A tyrosine on one of the target's helices sits amid methionines and leucines, offering both an aromatic face and a hydroxyl that can form a hydrogen bond. The target is a bacterial carrier domain-containing protein, and the binder is a 122-residue nanobody. All structures and binding outcomes here are computed predictions, not measurements.

Target sequence: MRKLTIEHLNQIIHECMGEPNIVTEDGLDNTFPELGCDSLAILQVEARLTQDFGVPIQELMFQKMTPRLALAYVNDNAANNDYIHMGV

Starting binder: QVQLVETGGGLVQAGGSLRLSCAASGNTSSIRVTGWYRQAPGKQRELVAAIFRNGDTIYADSVQGRFTISRDNAKNAVYLQMNSLTPEDTAVYFCNANARDSSLPPGWGNYWGQGTQVTVSS

Modelled complex:
Amino acid sequence: MRKLTIEHLNQIIHECMGEPNIVTEDGLDNTFPELGCDSLAILQVEARLTQDFGVPIQELMFQKMTPRLALAYVNDNAANNDYIHMGV
Amino acid sequence: QVQLVETGGGLVQAGGSLRLSCAASGNTSSIRVTGWYRQAPGKQRELVAAIFRNGDTIYADSVQGRFTISRDNAKNAVYLQMNSLTPEDTAVYFCNANARDSSLPPGWGNYWGQGTQVTVSS
């Protein structure tokens, strides 16, 4: 399965709202609204991520996510591998 | 597949506290995010809080500082501690989980509990 990248995420945002390169390395911890995505853009980006990756992201959840969290969530491929060493 | 059961709802006076529990069963190791949503009569459903597999949390602005989401992996449970409740917090609260499931066409399942009523009286 293809991984979501910053480049791919920026391409989706550009297609949805016309603004290129909104997600930068310095902005990975800002929420999508803080980066300038309005409510319509958030719905469109969420729908594209769901379509392209099959990820069940609710629009309400996506409004509070950052690009870093979105990348981690979409790319989390295996139930057991990432949590083996978390200690809980 | 995953099953979710909410408990802990009830009637409480304004200023009070409640703790909601969401017990998960089934393929719980596949869960990537568990969240609480709420819906009041005549209003749209809204996110309250969510906790991701990596431990990150998100909160709605209206509950930030008053509500705390937490997880007990040994019990396969997620909790919502609700403090300083007001009548505006009155709603049915739903637990939701998104989990990896390779048996489904998109590789994901989206699971909801039945909901638990929280009523905050003045």
């Amino acid at each position: 399965m293809r991984k979501l990248t910053i480049e791919h995420l920026n391409q989706i945002i550009h297609e949805c709202m016309g603004e290129p390169n909104i997600v930068t390395e310095d902005g990975l911890d800002n929420t999508f609204p803080e980066l300038g995505c309005d409510s319509l853009a958030i719905l469109q980006v969420e729908a594209r991520l769901t379509q392209d990756f099959g990820v069940p992201i609710q629009e309400l959840m996506f409004q509070k996510m950052t690009p870093r969290l979105a990348l981690a969530y979409v790319n989390d491929n295996a139930a057991n591998n990432d949590y083996i060493h978390m200690g809980v | 597949q995953v099953q979710l059961v909410e408990t802990g709802g009830g009637l409480v006076q304004a200023g009070g506290s409640l703790r909601l529990s969401c017990a998960a069963s089934g393929n719980t190791s596949s869960i990537r995010v568990t969240g609480w949503y709420r819906q009041a009569p005549g209003k749209q459903r809204e996110l309250v809080a969510a906790i991701f597999r990596n431990g990150d949390t998100i909160y709605a602005d209206s509950v930030q500082g008053r509500f705390t989401i937490s997880r007990d992996n040994a019990k396969n449970a997620v909790y919502l501690q609700m403090n300083s409740l007001t009548p505006e917090d009155t709603a049915v609260y739903f637990c939701n989980a998104n989990a990896r499931d390779s048996s489904l066409p998109p590789g994901w399942g989206n699971y909801w509990g039945q909901g638990t009523q929280v009523t905050v009286s003045s």

Numbering runs sequentially along each chain, without an antibody scheme. The tyrosine is target Y73, initially contacted by the binder's three loops, CDR1, CDR2 and CDR3. Every substitution is made in the binder, on the best design so far, called the template.

## Design 1

R53L + I58T + Y59K alters CDR2. R53 forms a salt bridge with target D76, I58 packs against target M61 and K64, and Y59 grazes K64. Following these substitutions, the binder is predicted to bind more strongly, and this design becomes the template.

The pose shifts. T58 hydrogen-bonds to the target's K64 backbone and touches L69, while L53 and K59 make no lasting contact. Binder R32 trades its salt bridge with target D76 for a hydrogen bond to N77. Binder D61 loses its salt bridge with target K64, and binder L47 gains contact with target M61. The new hydrogen bonds may help, but no single substitution can be credited.

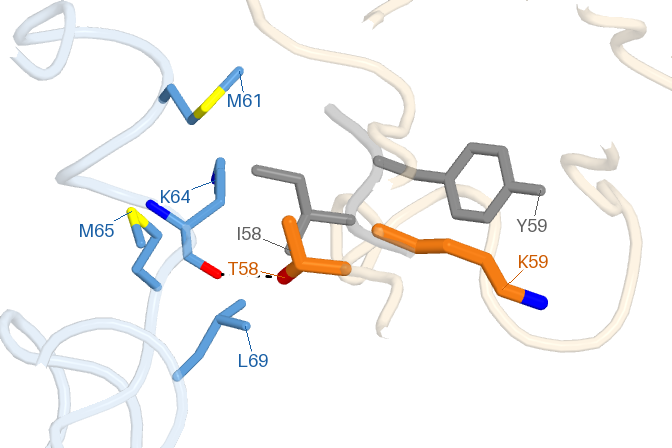
I58T + Y59K beside target M61, K64, M65 and L69, with old side chains gray, new ones orange and target residues blue. Each close-up shows one of several predicted models, with close polar atoms joined by dashes; a bond that most other predictions lack is treated as absent in the text.

## Design 2

V33W + N96K replaces a CDR1 valine lying against target M61 and Y73 and a CDR3 asparagine hydrogen-bonded to target Q58. If you make both changes, predicted binding drops sharply.

No reliable pose emerges. Tryptophan may be too bulky for the valine's space, and lysine cannot copy an amide's hydrogen bonding.

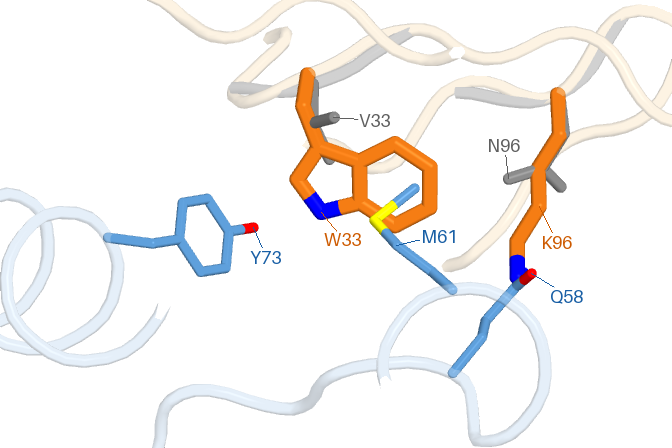
V33W + N96K on the template's pose, near target Q58, M61 and Y73.

## Design 3

N98I + W108Y changes CDR3. N98 only brushes target Q58 and Y73, whereas W108 hydrogen-bonds to the target's G54 backbone and covers V55, P56 and N77. If the binder undergoes both substitutions, the complex is expected to form far less readily.

The binder's placement is uncertain. Tyrosine's smaller ring may cover the target loop less well, though isoleucine could also be responsible.

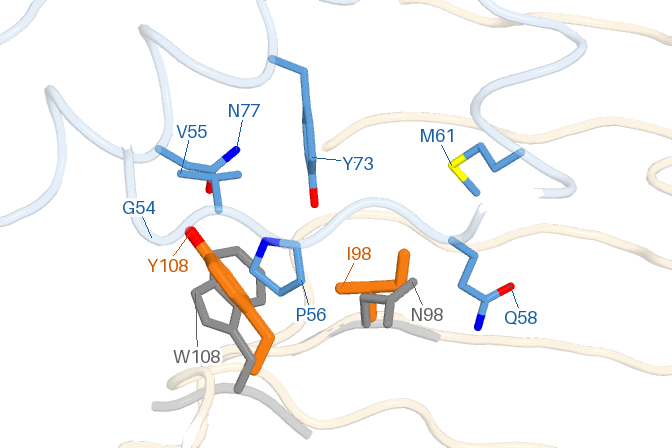
W108Y + N98I on the template's pose, near target G54, V55, P56, Q58 and Y73.

## Design 4

R32Y + F52N replaces the CDR1 arginine bonded to target N77 and the CDR2 phenylalanine nestled among target M61, M65, L69 and Y73. Following this pair, modelled binding is much weaker.

There is no dependable structure. A small, polar asparagine plausibly leaves the hydrophobic patch unfilled, and tyrosine may miss the arginine's hydrogen bond.

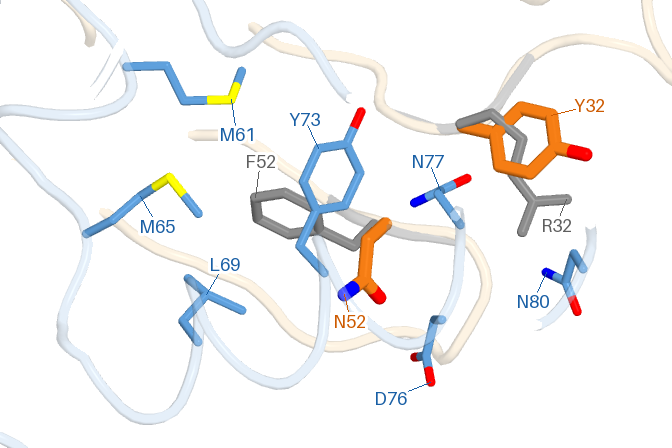
F52N + R32Y on the template's pose, near target M61, M65, L69, Y73 and N77.

## Design 5

R32S + D56R shortens the side chain that reaches target N77 and reverses the charge of a CDR2 residue resting on target L69. If you make these substitutions, computed binding falls steeply.

The binder adopts a different pose, with S32 against target A47 and R56 skimming target I57. Losing contacts at both N77 and L69 may destabilize the earlier arrangement.

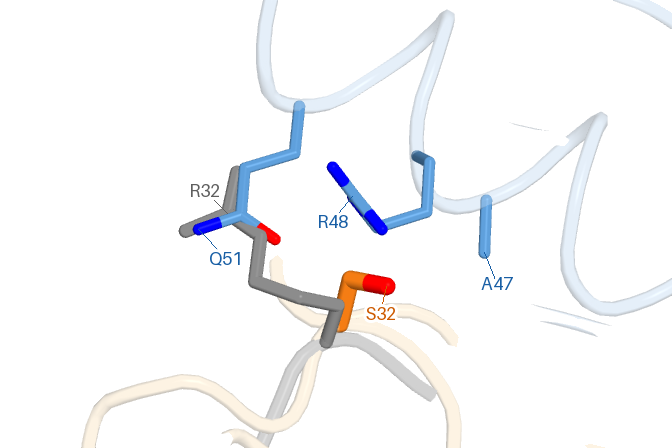
R32S near target A47, R48 and Q51, with the old binder laid onto the new pose.

## Design 6

In N54K + N96S + W108L, N54 of CDR2 grazes target D76, N96 bonds to target Q58, and W108 lies over the target's G54 to P56 loop. With all three changed, the complex is predicted to form much less readily.

No pose is convincing. Leucine lacks tryptophan's broad ring and hydrogen-bond donor, and serine may fall short of Q58.

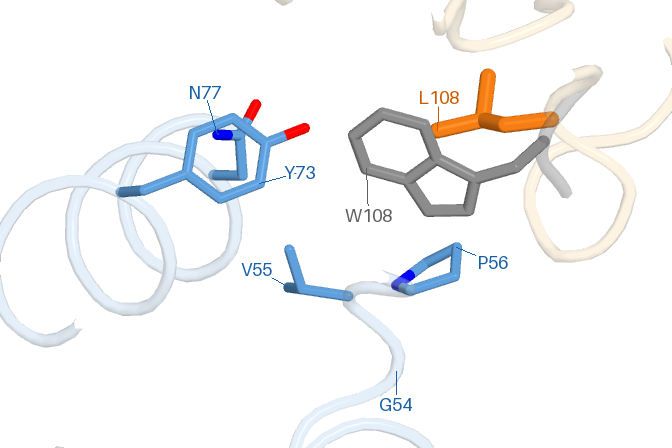
W108L on the template's pose, near target G54, V55, P56, Y73 and N77.

## Design 7

R32K + T57P changes the arginine at target N77 and a CDR2 threonine in faint contact with target L69. Following these substitutions, the binder is expected to bind far more weakly.

Its position is unresolved. Lysine keeps the charge but offers fewer hydrogen-bonding directions, while proline may distort CDR2.

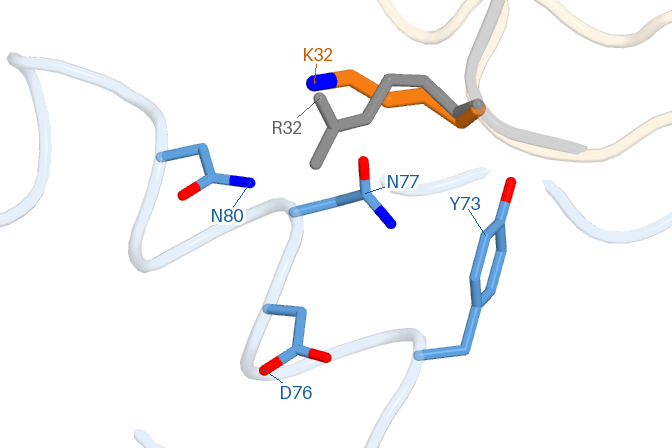
R32K on the template's pose, near target Y73, D76, N77 and N80.

## Design 8

R32K + F52M + T58I alters the binder's contacts with target N77, the hydrophobic patch and the K64 backbone, respectively. If you make all three, predicted binding goes down greatly.

No trustworthy pose results. Methionine is hydrophobic but flexible, and may fill the patch less well than a flat ring. The other substitutions prevent a firm assignment.

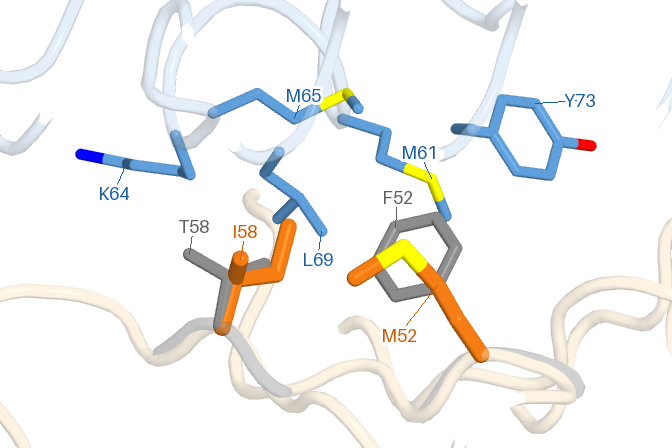
F52M + T58I on the template's pose, near target M61, K64, M65, L69 and Y73.

## Design 9

F52M + D56R + T58R replaces three CDR2 residues that all touch target L69, with T58 also bonding to the K64 backbone. If the binder undergoes these changes, the modelled complex forms far less readily.

The prediction settles on no clear pose. Besides the loss of the ring, two added positive charges may be unwelcome near target K64.

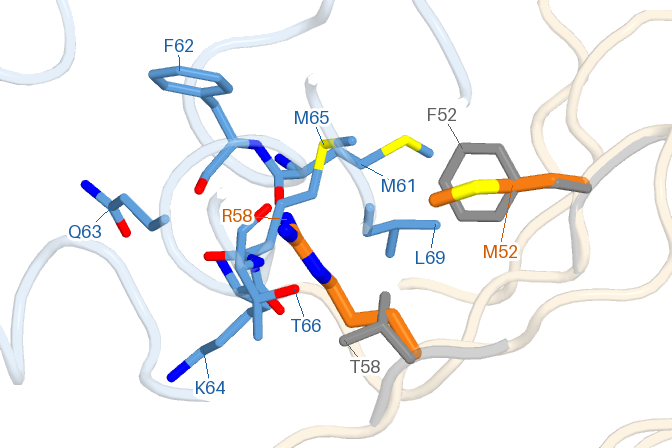
F52M + T58R on the template's pose, near target M61, K64, M65, L69 and Y73.

## Design 10

T57V + R100A changes the threonine that grazes target L69 and a CDR3 arginine hydrogen-bonded to the target's N77 backbone. Following the pair, computed binding is much weaker.

The interface cannot be placed reliably. Valine preserves threonine's shape, so alanine's inability to replace the arginine's bond seems the likelier cause.

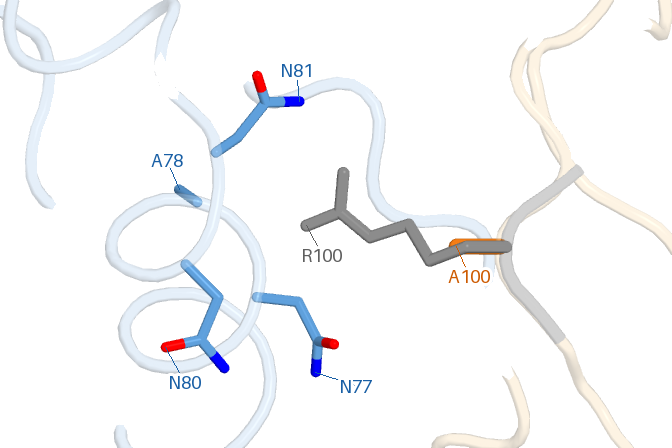
R100A on the template's pose, near target N77, A78, N80 and N81.

## Design 11

D56I + R100S replaces the aspartate on target L69 and the arginine at the target's N77 backbone. If you make these substitutions, binding is predicted to drop a long way.

No credible pose appears. Isoleucine would seem to suit a leucine neighbor, but aspartate may help shape CDR2, and serine lacks arginine's reach.

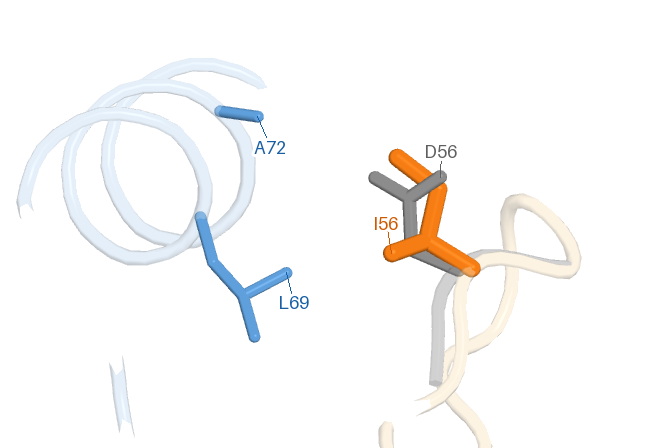
D56I on the template's pose, near target L69 and A72.

## Design 12

N98V + W108Y changes the asparagine lightly touching target Q58 and Y73 and the tryptophan over target V55 and P56. With both substitutions, the complex is expected to form much less readily.

The pose is again uncertain. As in design 3, either the smaller ring or a branched hydrophobic residue at 98 could be the cause.

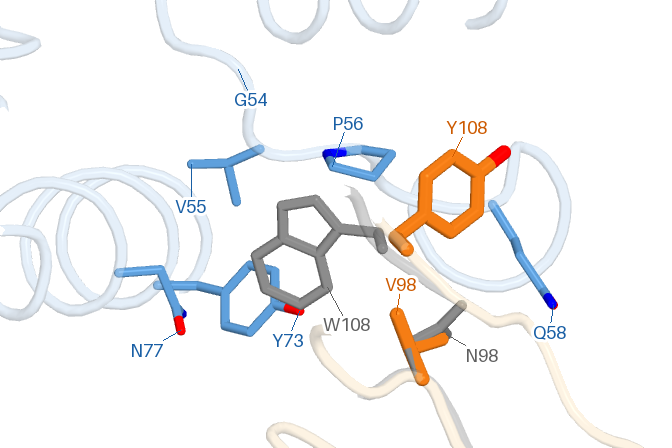
W108Y + N98V on the template's pose, near target G54, V55, P56, Q58 and Y73.

## Design 13

In T58I + L104S + W108Y, T58 bonds to the target's K64 backbone, L104 of CDR3 has no stable contact, and W108 spans the target loop and N77. Following these changes, modelled binding is far weaker.

I58 packs against target M61 and K64, and S104 stays free. Y108 keeps the G54 hydrogen bond and the loop contacts but no longer reaches N77, suggesting that ring size matters. Binder D61 regains its salt bridge with target K64, evidently without compensating.

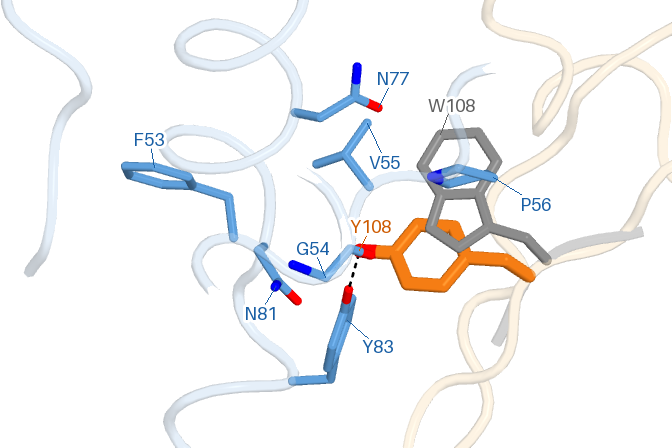
W108Y beside target G54, V55, P56 and N77.

## Design 14

R32G + N96H replaces the residues hydrogen-bonded to target N77 and Q58. If you make both substitutions, expected binding goes down sharply.

G32 only skims target Y73 and N77. H96 touches Q58 without bonding to it, and binder Y37 also loses its hydrogen bond to Q58. The loss of these polar links probably explains the decline.

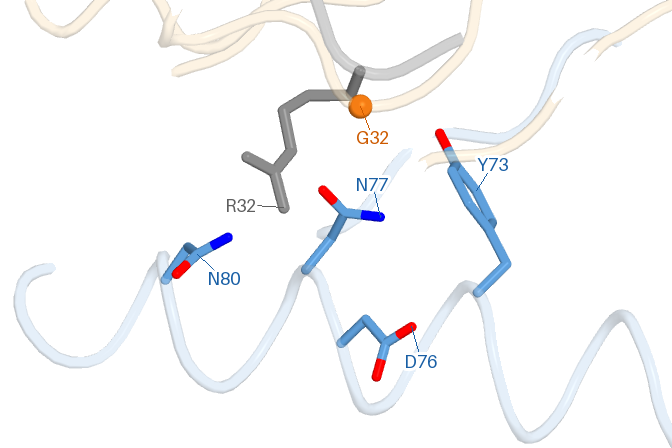
R32G beside target Y73, D76, N77 and N80.

## Design 15

R32Y + L53R + W108F changes two residues touching target N77 and restores arginine at 53, where leucine has no lasting contact. If the binder undergoes all three, the complex is predicted to form far less readily.

No reliable structure shows whether the old salt bridge returns. Phenylalanine cannot donate tryptophan's hydrogen bond to target G54, which may contribute.

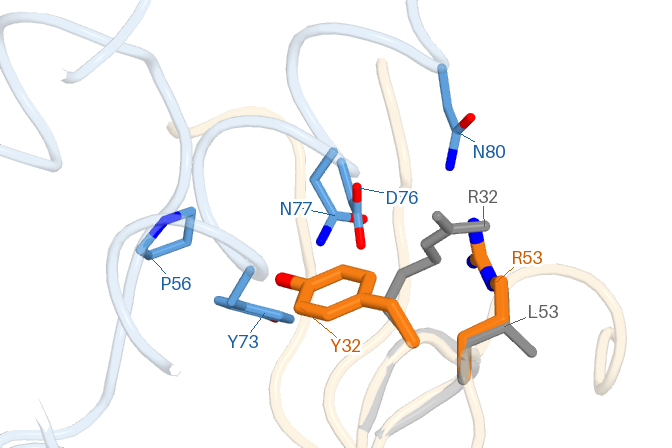
R32Y + L53R on the template's pose, near target Y73, D76, N77 and N80.

## Design 16

D56Y + N96Q + R100K alters the contacts with target L69, Q58 and the N77 backbone. Following these substitutions, the binder is computed to bind much more weakly.

Its placement is doubtful. Glutamine and lysine retain similar chemistry but move the hydrogen-bonding atoms, and tyrosine may crowd L69.

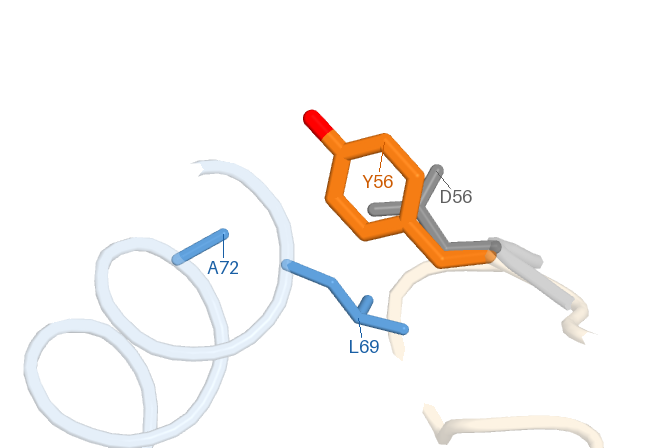
D56Y on the template's pose, near target L69 and A72.

## Design 17

F52L + N54K + D56F changes the ring in the hydrophobic patch, the asparagine grazing target D76 and the aspartate on target L69. If you make all three, predicted binding falls greatly.

No dependable pose results. Leucine may underfill the patch, and a ring at 56 apparently does not make up for it.

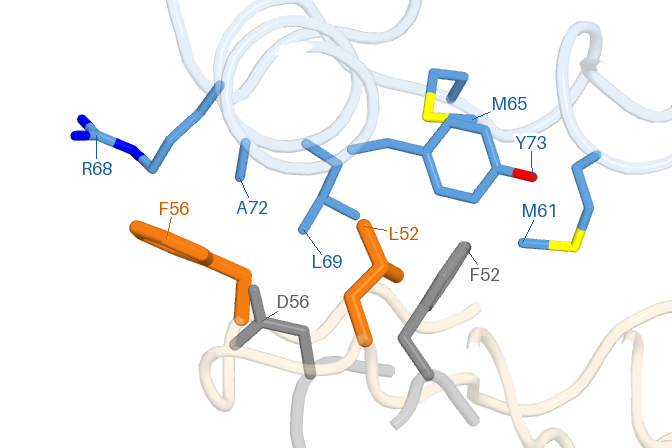
F52L + D56F near target M61, M65, R68, L69, A72 and Y73.

## Design 18

V33N + T58I replaces the valine against target M61 and Y73 and the threonine that bonds to the K64 backbone and touches L69. If the binder undergoes this pair, its complex is predicted to form more readily, and the design becomes the template.

N33 keeps the contact with M61 and adds a hydrogen bond to Y73. I58 packs against K64, giving up the backbone bond. A small amide may suit this spot by pairing with the tyrosine hydroxyl, although neither substitution is tested alone.

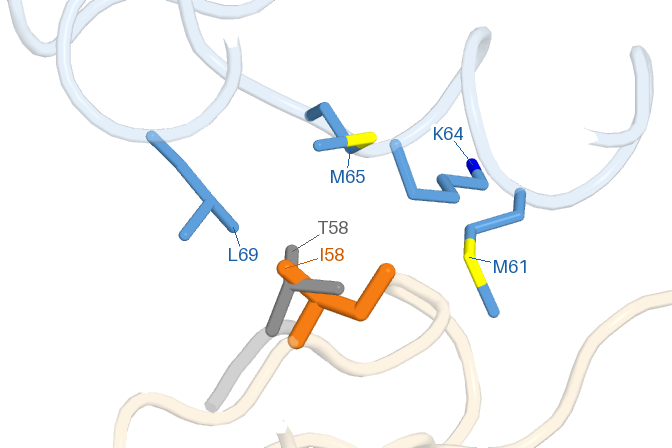
T58I beside target M61, K64, M65 and L69.

## What the target wants

Design 18 is the best overall and is predicted to bind more strongly than the starting binder. It carries V33N + R53L + Y59K, with position 58 back to isoleucine.

Final binder: QVQLVETGGGLVQAGGSLRLSCAASGNTSSIRNTGWYRQAPGKQRELVAAIFLNGDTIKADSVQGRFTISRDNAKNAVYLQMNSLTPEDTAVYFCNANARDSSLPPGWGNYWGQGTQVTVSS

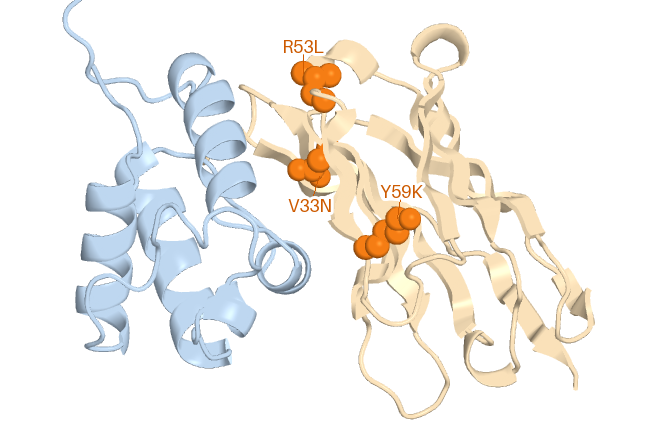
The final complex, with the target pale blue, the binder pale orange and side chains that differ from the start as orange spheres.

The predictions favor two aromatic anchors on the binder: F52 in the patch formed by target M61, M65, L69 and Y73, and W108 across target G54, V55, P56 and N77. Polar partners surround them. Binder N33 hydrogen-bonds to target Y73, while binder Y37, N96 and N110 bond to target Q58. Long arginines at 32 and 100 reach target N77, N80 and N81. Binder D56 rests on target L69, and either isoleucine or threonine can serve at 58 beside target K64. The starting salt bridges appear dispensable.

Because substitutions always come in groups, individual preferences remain inferences. Even so, the predictions argue against shrinking either anchor, adding great bulk at 33, or replacing R32, D56, N96 or R100, even with similar side chains.